The target is a DUF4232 domain-containing protein from Micrococcaceae, possibly just one domain of it: MQDQLGGGAAGSVYRTLRLTNTSEQTCTVEGYPGVSFVDAAGAQIGAPAAREDSAVVPLSVDPGSSVSAVLQQTNAQNYGEQCDLAPAAGLRVYPPGATDSIVLPQELPACSADSIVLMHVGPLQPAY

The starting binder is a nanobody, numbered sequentially along its chain: EVQLVESGGGLVQAGGSLRLSCVASGINVADSLMAWYRQPPGNERDWVATIGKGWGLEADSVKGRFTVSRDNAKNTLYLQMNSLEPEDTATYYCWDFRSRIWGQGTLVTVSS

Predicted starting complex, target first:
Amino acid sequence: MQDQLGGGAAGSVYRTLRLTNTSEQTCTVEGYPGVSFVDAAGAQIGAPAAREDSAVVPLSVDPGSSVSAVLQQTNAQNYGEQCDLAPAAGLRVYPPGATDSIVLPQELPACSADSIVLMHVGPLQPAY
Amino acid sequence: EVQLVESGGGLVQAGGSLRLSCVASGINVADSLMAWYRQPPGNERDWVATIGKGWGLEADSVKGRFTVSRDNAKNTLYLQMNSLEPEDTATYYCWDFRSRIWGQGTLVTVSS
């Protein structure tokens, strides 16, 4: 039996997105990072990550300090033809309140279909 | 004409620290999306960290131990590596997403 969410052997993987404040100013962040697949040109592929329903806290982040969020990713190939597979060059991550994004390189297929949500993201939490 | 030059690698005992530098020319580090990768002996290059304008991302395998930063005045990207482990042994490369240029790499060897 295939488990598509929450940790089945063939279903999904979990990773931690660790975001470090690389500016010279302390900032306050709250909420969820935006996460989407992008192609080699930087264009979004399909639906962005859905937000997990979890407690959100405001965090103060000094220069050089970090926060983290858990990202659950499912395998696009598990969704058949409705996925409309497309190659991704990586994940684009928008920290809350940011006007720019960062890319996490990842060469796995994504779904072009907006109806399929491959990823779920938790809220930012303190990191060490 | 983009050029990236890494330095700071060497031999270090497990538990030790190193700071790698990537000096850039032909691009402005302050406005660039750049990354560190590493290639362990006999393996493919693995992503280590990406730095954007105000935030950086680090890979799960190095989180809490490695920190990416930059010095815009020196046009230099840094990777601070703490609590080094033998599995961190690799040649470390910096990468510029826009120009798609690699540096020559700097070897880090962590002994147990």
């Amino acid at each position: 039996m295939q488990d598509q969410l929450g940790g089945g052997a063939a279903g999904s993987v979990y990773r931690t997105l660790r975001l470090t404040n690389t500016s010279e100013q302390t900032c306050t962040v709250e909420g969820y990072p935006g996460v989407s697949f992008v192609d080699a040109a930087g264009a979004q592929i399909g639906a962005p990550a859905a937000r997990e329903d979890s407690a959100v806290v405001p965090l103060s982040v000094d220069p050089g300090s970090s926060v983290s969020a858990v990202l659950q990713q499912t395998n696009a190939q598990n969704y058949g033809e409705q996925c409309d597979l497309a190659p991704a060059a990586g994940l684009r991550v928008y920290p809350p309140g940011a006007t720019d994004s960062i890319v996490l390189p990842q060469e796995l297929p994504a779904c072009s279909a907006d109806s399929i949500v491959l990823m779920h993201v938790g809220p930012l939490q303190p990191a060490y | 004409e983009v050029q990236l030059v890494e330095s700071g690698g060497g031999l270090v005992q497990a538990g030790g620290s190193l700071r790698l530098s990537c000096v850039a020319s032909g691009i402005n580090v302050a406005d660039s999306l750049m990354a560190w990768y590493r290639q362990p002996p006999g393996n493919e290059r693995d992503w280590v960290a990406t730095i954007g304008k105000g935030w950086g991302l680090e890979a799960d395998s190095v989180k809490g131990r490695f920190t990416v930063s930059r010095d815009n005045a020196k046009n230099t990207l840094y990777l601070q590596m703490n609590s080094l482990e033998p599995e961190d042994t690799a040649t470390y490369y910096c990468w510029d997403f826009r120009s798609r240029i690699w540096g020559q790499g700097t070897l880090v060897t962590v002994s147990s």

However plausible they look, the structures and binding effects described here are predictions, not measurements.

Q: After the binder mutation T50->L, does predicted binding go down?

A: Yes, sharply. T50, in CDR2, rests against target I102 and hydrogen-bonds to the backbone of V103. The variant has no reliable pose, but leucine is larger and lacks a hydroxyl, so crowding or the loss of that bond may be responsible. The starting design remains the baseline.

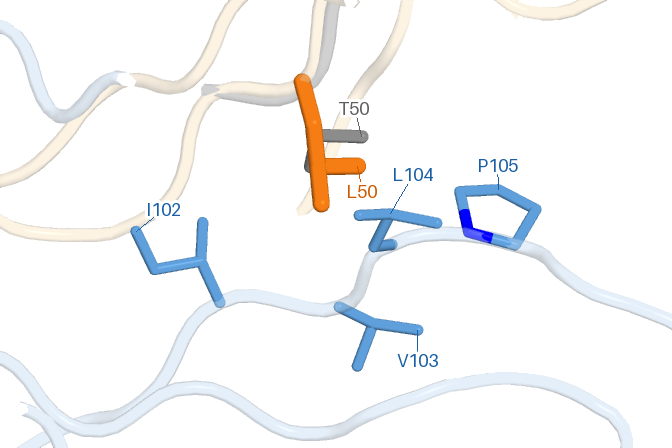
T50->L is overlaid on the baseline pose near target I102 and V103, with the old side chain gray, the new one orange and target residues blue. Each close-up shows one of several predicted models, with close polar atoms joined by dashes; the text counts only contacts that most of the models share.

Q: Up, down or flat: how does G56->Y with L57->G affect modelled binding?

A: Far down. In CDR2, G56 pairs its backbone with target T20, while L57 lies against target L17, L19, I102 and L104. The variant cannot be placed with confidence. Stripping a side chain from that hydrophobic patch is probably costly, though the bulky tyrosine may also contribute.

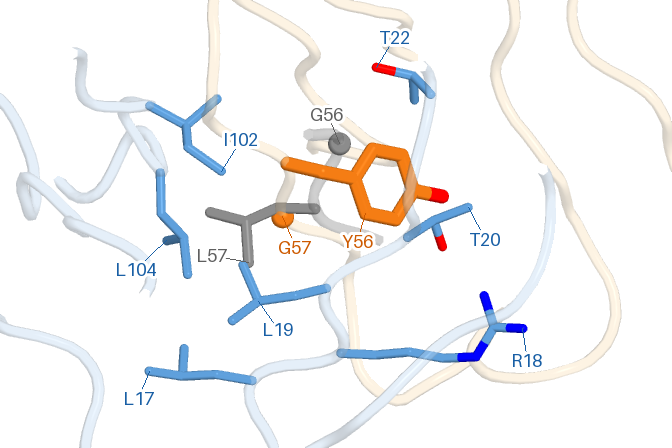
G56->Y and L57->G are overlaid on the baseline pose near target L19, T20, I102 and L104.

Q: After G54->Y, is the binder expected to bind more or less avidly?

A: Apparently neither, so the baseline stays. This CDR2 position hydrogen-bonds to target T22 through its backbone, and tyrosine does the same, which may be why the change matters little. Elsewhere, binder K63 loses touch with target T16.

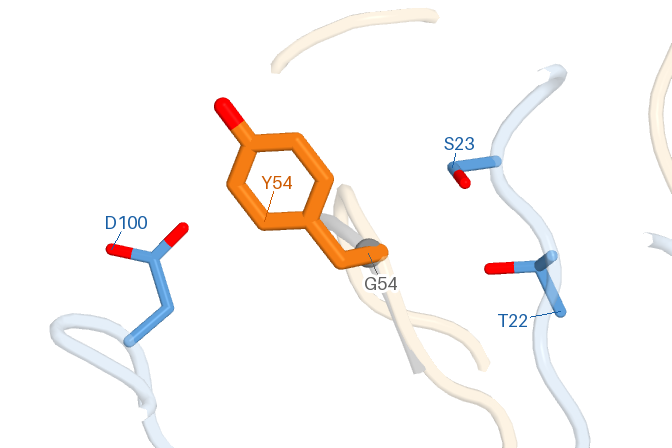
G54->Y is shown with target T22, S23 and D100.

Q: With L33->V and I51->K, does computed binding drop?

A: Yes, a long way. L33 in CDR1 touches target I102 and V103, and I51 in CDR2 touches target T22. No dependable pose emerges. Valine may fall short of its partners, or lysine's charge may be poorly accommodated.

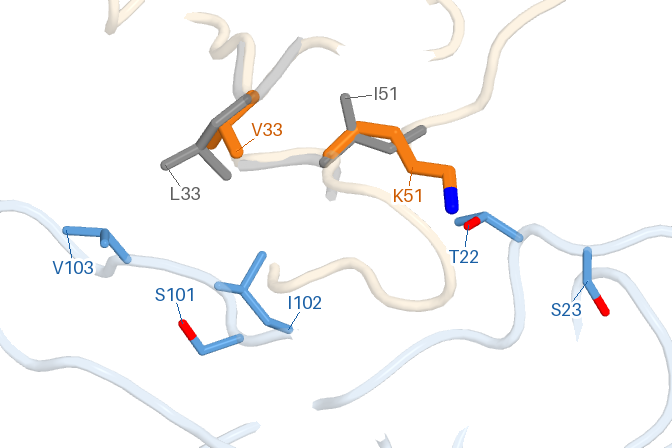
L33->V and I51->K are superimposed on the baseline pose beside target T22, I102 and V103.

Q: Is predicted binding up, down or flat after I51->R and G52->L?

A: Down. Binder I51 leans on target T22, and its neighbor G52 only grazes T22 and I102. The new contacts are uncertain, but there may be little room for leucine at 52, and arginine puts a charge where a nonpolar side chain sat.

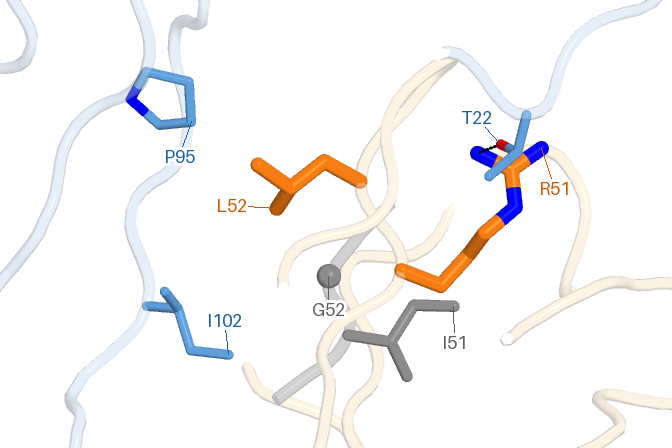
I51->R and G52->L appear with target T22, P95 and I102.

Q: Do G52->I and G54->H make the modelled binding more or less avid?

A: Less avid, it seems. Both mutations replace CDR2 glycines near target T22, and the resulting pose is unreliable. Since position 54 tolerates tyrosine, suspicion falls on the branched side chain at 52, although it is not tested alone.

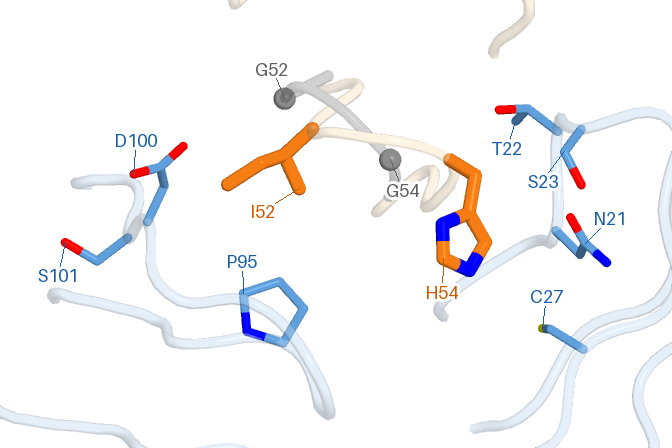
G52->I and G54->H appear with target T22, S23, P95 and D100.

Q: Does W55->M lower predicted binding?

A: Yes, it does. W55 in CDR2 nestles among target L19, T20, N21, C27, V29 and P95, and its backbone bonds to T22. Methionine's placement is uncertain, but a slim, flexible chain probably cannot fill this pocket as the broad indole ring does.

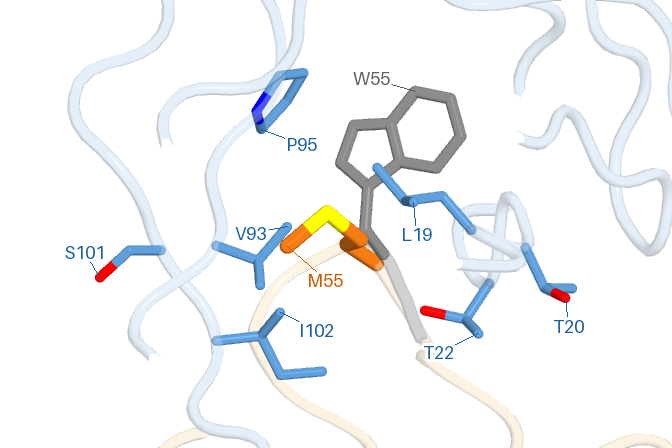
W55->M is shown among target L19, T20, T22 and P95.

Q: Up, down or flat: where do T50->I and E58->S take computed binding?

A: Down. E58 in CDR2 forms a salt bridge and a backbone hydrogen bond with target R18, and also bonds to T20. Serine gives up the charge, and isoleucine lacks the hydroxyl that T50 offers target V103. Either loss could matter, and there is no trustworthy pose to consult.

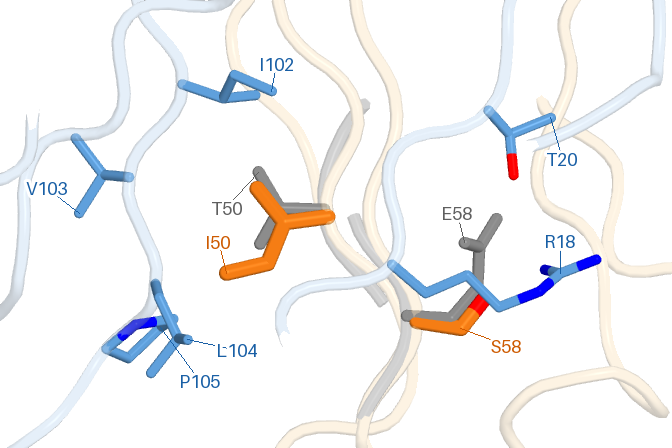
T50->I and E58->S are overlaid on the baseline pose near target R18, T20 and V103.

Q: After G54->D and L57->F, should we expect more or less avid binding?

A: Less avid, by prediction. The new contacts cannot be assigned confidently. Phenylalanine may fit poorly where L57 meets target L19, I102 and L104, while aspartate at the T22 contact could bring negative charge near target D100.

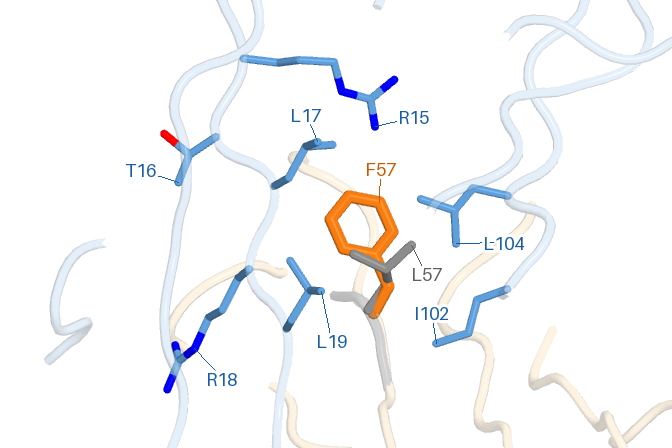
L57->F is shown with target L17, L19, I102 and L104.

Q: With I51->W and W55->S, does modelled binding fall?

A: Yes, steeply. No convincing pose is found. Serine would leave the pocket around target L19 and P95 largely empty, consistent with the methionine result, though extra bulk at binder position 51, beside target T22, may add to the cost.

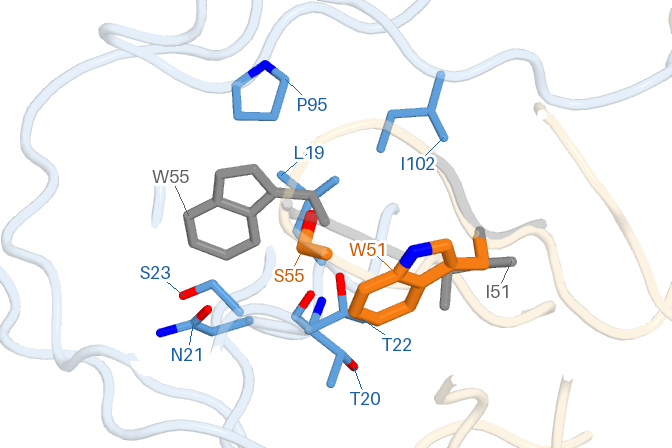
I51->W and W55->S are superimposed on the baseline pose near target L19, T22 and P95.

Q: Up, down or flat: what do L57->I and E58->D do to predicted binding?

A: Far up, and this variant becomes the baseline. Binder I57 keeps target L19, I102 and L104 but trades L17 for V93. D58 retains the salt bridge to target R18 and now lies against it, while giving up the hydrogen bonds to R18's backbone and T20. Binder K63 leaves target T16.

Both mutations preserve chemistry and alter shape, so a snugger fit is a reasonable inference, but neither can be credited alone.

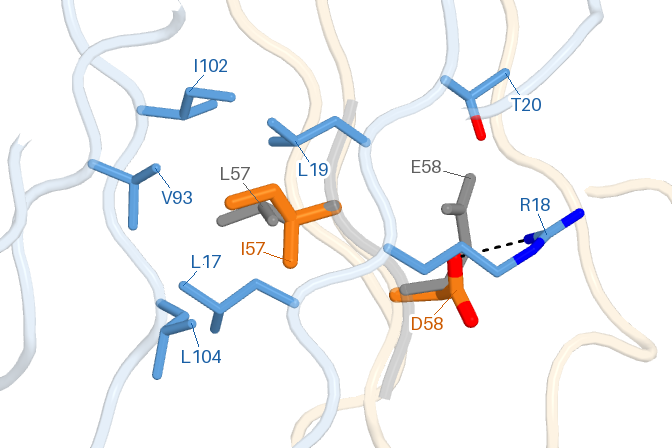
L57->I and E58->D appear with target R18, L19, V93, I102 and L104.

Q: Adding G54->D and G56->R, is the binder predicted to bind more or less avidly?

A: Much less avidly, it seems. Both positions keep their backbone bonds, and D54 adds contact with target S23, R56 with target T20 and T22. However, D54 sits near the like-charged target D100, binder K53 loses contact with that residue, and D58 loses its salt bridge to target R18. These changes probably outweigh the gains, which include binder Y37 and F97 against target P105.

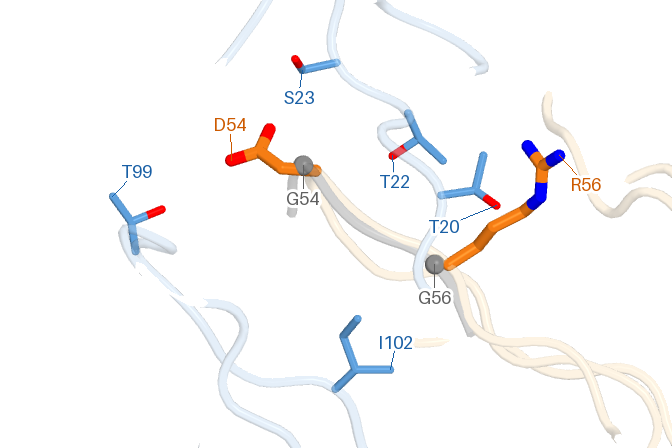
G54->D and G56->R are shown with target T20, T22 and S23.

Q: After G54->A and R100->K, does computed binding go down?

A: No, it goes up instead, and both mutations join the baseline. A54 keeps glycine's backbone bonds to target T22, and binder position 100, in CDR3, makes no lasting target contact before or after. The contacts do not explain the gain. Alanine might steady the loop, but its effect is not isolated.

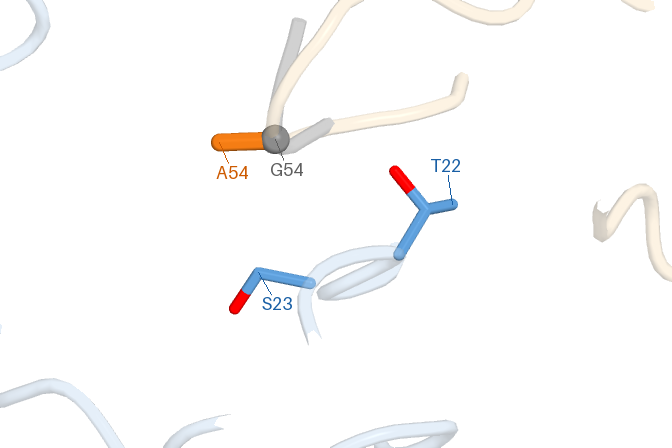
G54->A is shown beside target T22 and S23.

Q: Is modelled binding up, down or flat with T50->Y and G56->S?

A: Down, heavily. S56 preserves the backbone bond to target T20. Y50 reaches target I102, L104 and P105 but forfeits the hydrogen bond to V103. Binder L33 also loses V103, and D60 loses its bond to target T16. Every variant replacing T50 fares worse, suggesting that a small hydrogen-bonding side chain suits this spot better than bulk.

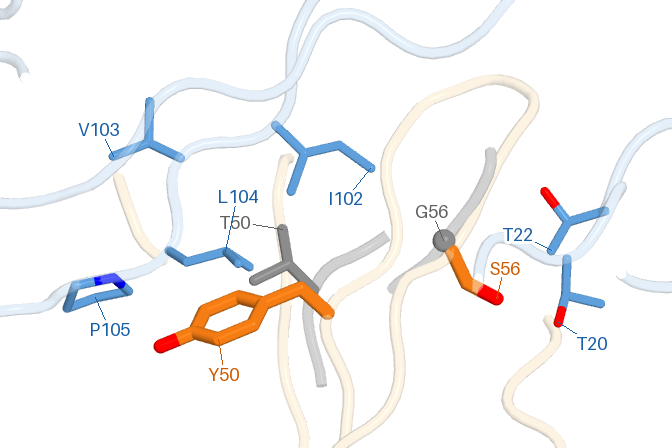
T50->Y and G56->S appear with target T20, I102, V103, L104 and P105.

Q: After D58->T and K100->T, is predicted binding more or less avid?

A: Far less avid, it seems. Neutral T58 only brushes target R18, and the salt bridge is gone. Binder position 100 still has no stable target contact, so the lost charge pair is the likelier cause, though the mutations come together.

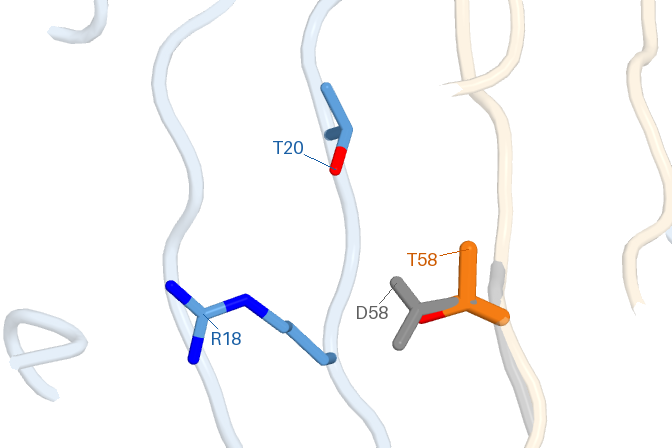
D58->T is shown with target R18 and T20.

Q: Does L33->M bring computed binding down?

A: No, it rises, and the mutation is kept. Like leucine, M33 lies against target I102 and V103, and binder F97 in CDR3 gains contact with target P105. The longer, more flexible side chain may let this face settle more comfortably.

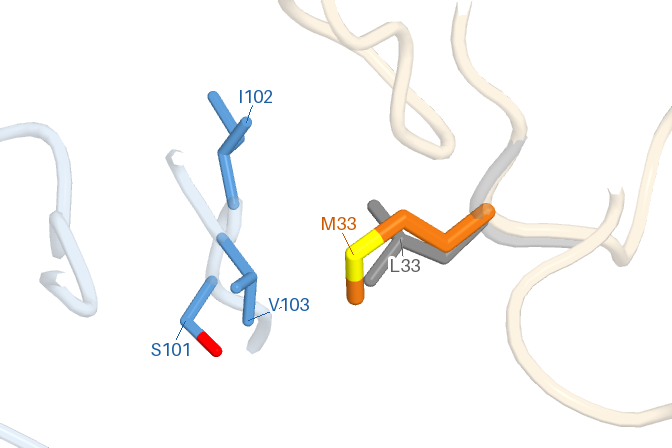
L33->M appears beside target S101, I102 and V103.

The best design carries L33->M, G54->A, L57->I, E58->D and R100->K. It has a confidently modelled interface and is predicted to bind far better than the start: EVQLVESGGGLVQAGGSLRLSCVASGINVADSMMAWYRQPPGNERDWVATIGKAWGIDADSVKGRFTVSRDNAKNTLYLQMNSLEPEDTATYYCWDFRSKIWGQGTLVTVSS

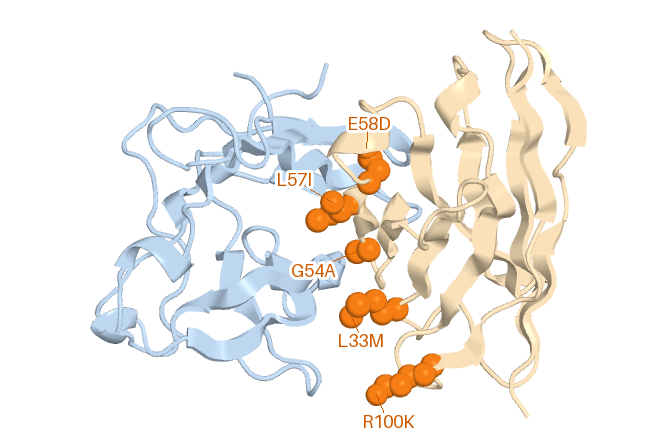
The final complex shows the target in pale blue, the binder in pale orange and the mutated side chains as orange spheres.

For this target, the predictions favor an interface led by CDR2. They prefer a large aromatic, W55, in the pocket by target L19 and P95; a branched hydrophobic residue, I57, against target V93, I102 and L104; and an acid, D58, paired with target R18. Small, polar T50 bonds to the backbone of target V103, while M33, Y37, W47 and F97 cover the nonpolar target stretch from I102 to P105.

Binder positions 54 and 56 work through their backbones, with alanine and glycine in the best design. The predictions discourage shrinking W55, replacing T50 with larger side chains or neutralizing position 58. Like that last warning, the remaining ones rest on paired mutations: avoid replacing I51, enlarging G52 or G56, putting glycine or phenylalanine at 57, or placing an acid at 54 near target D100.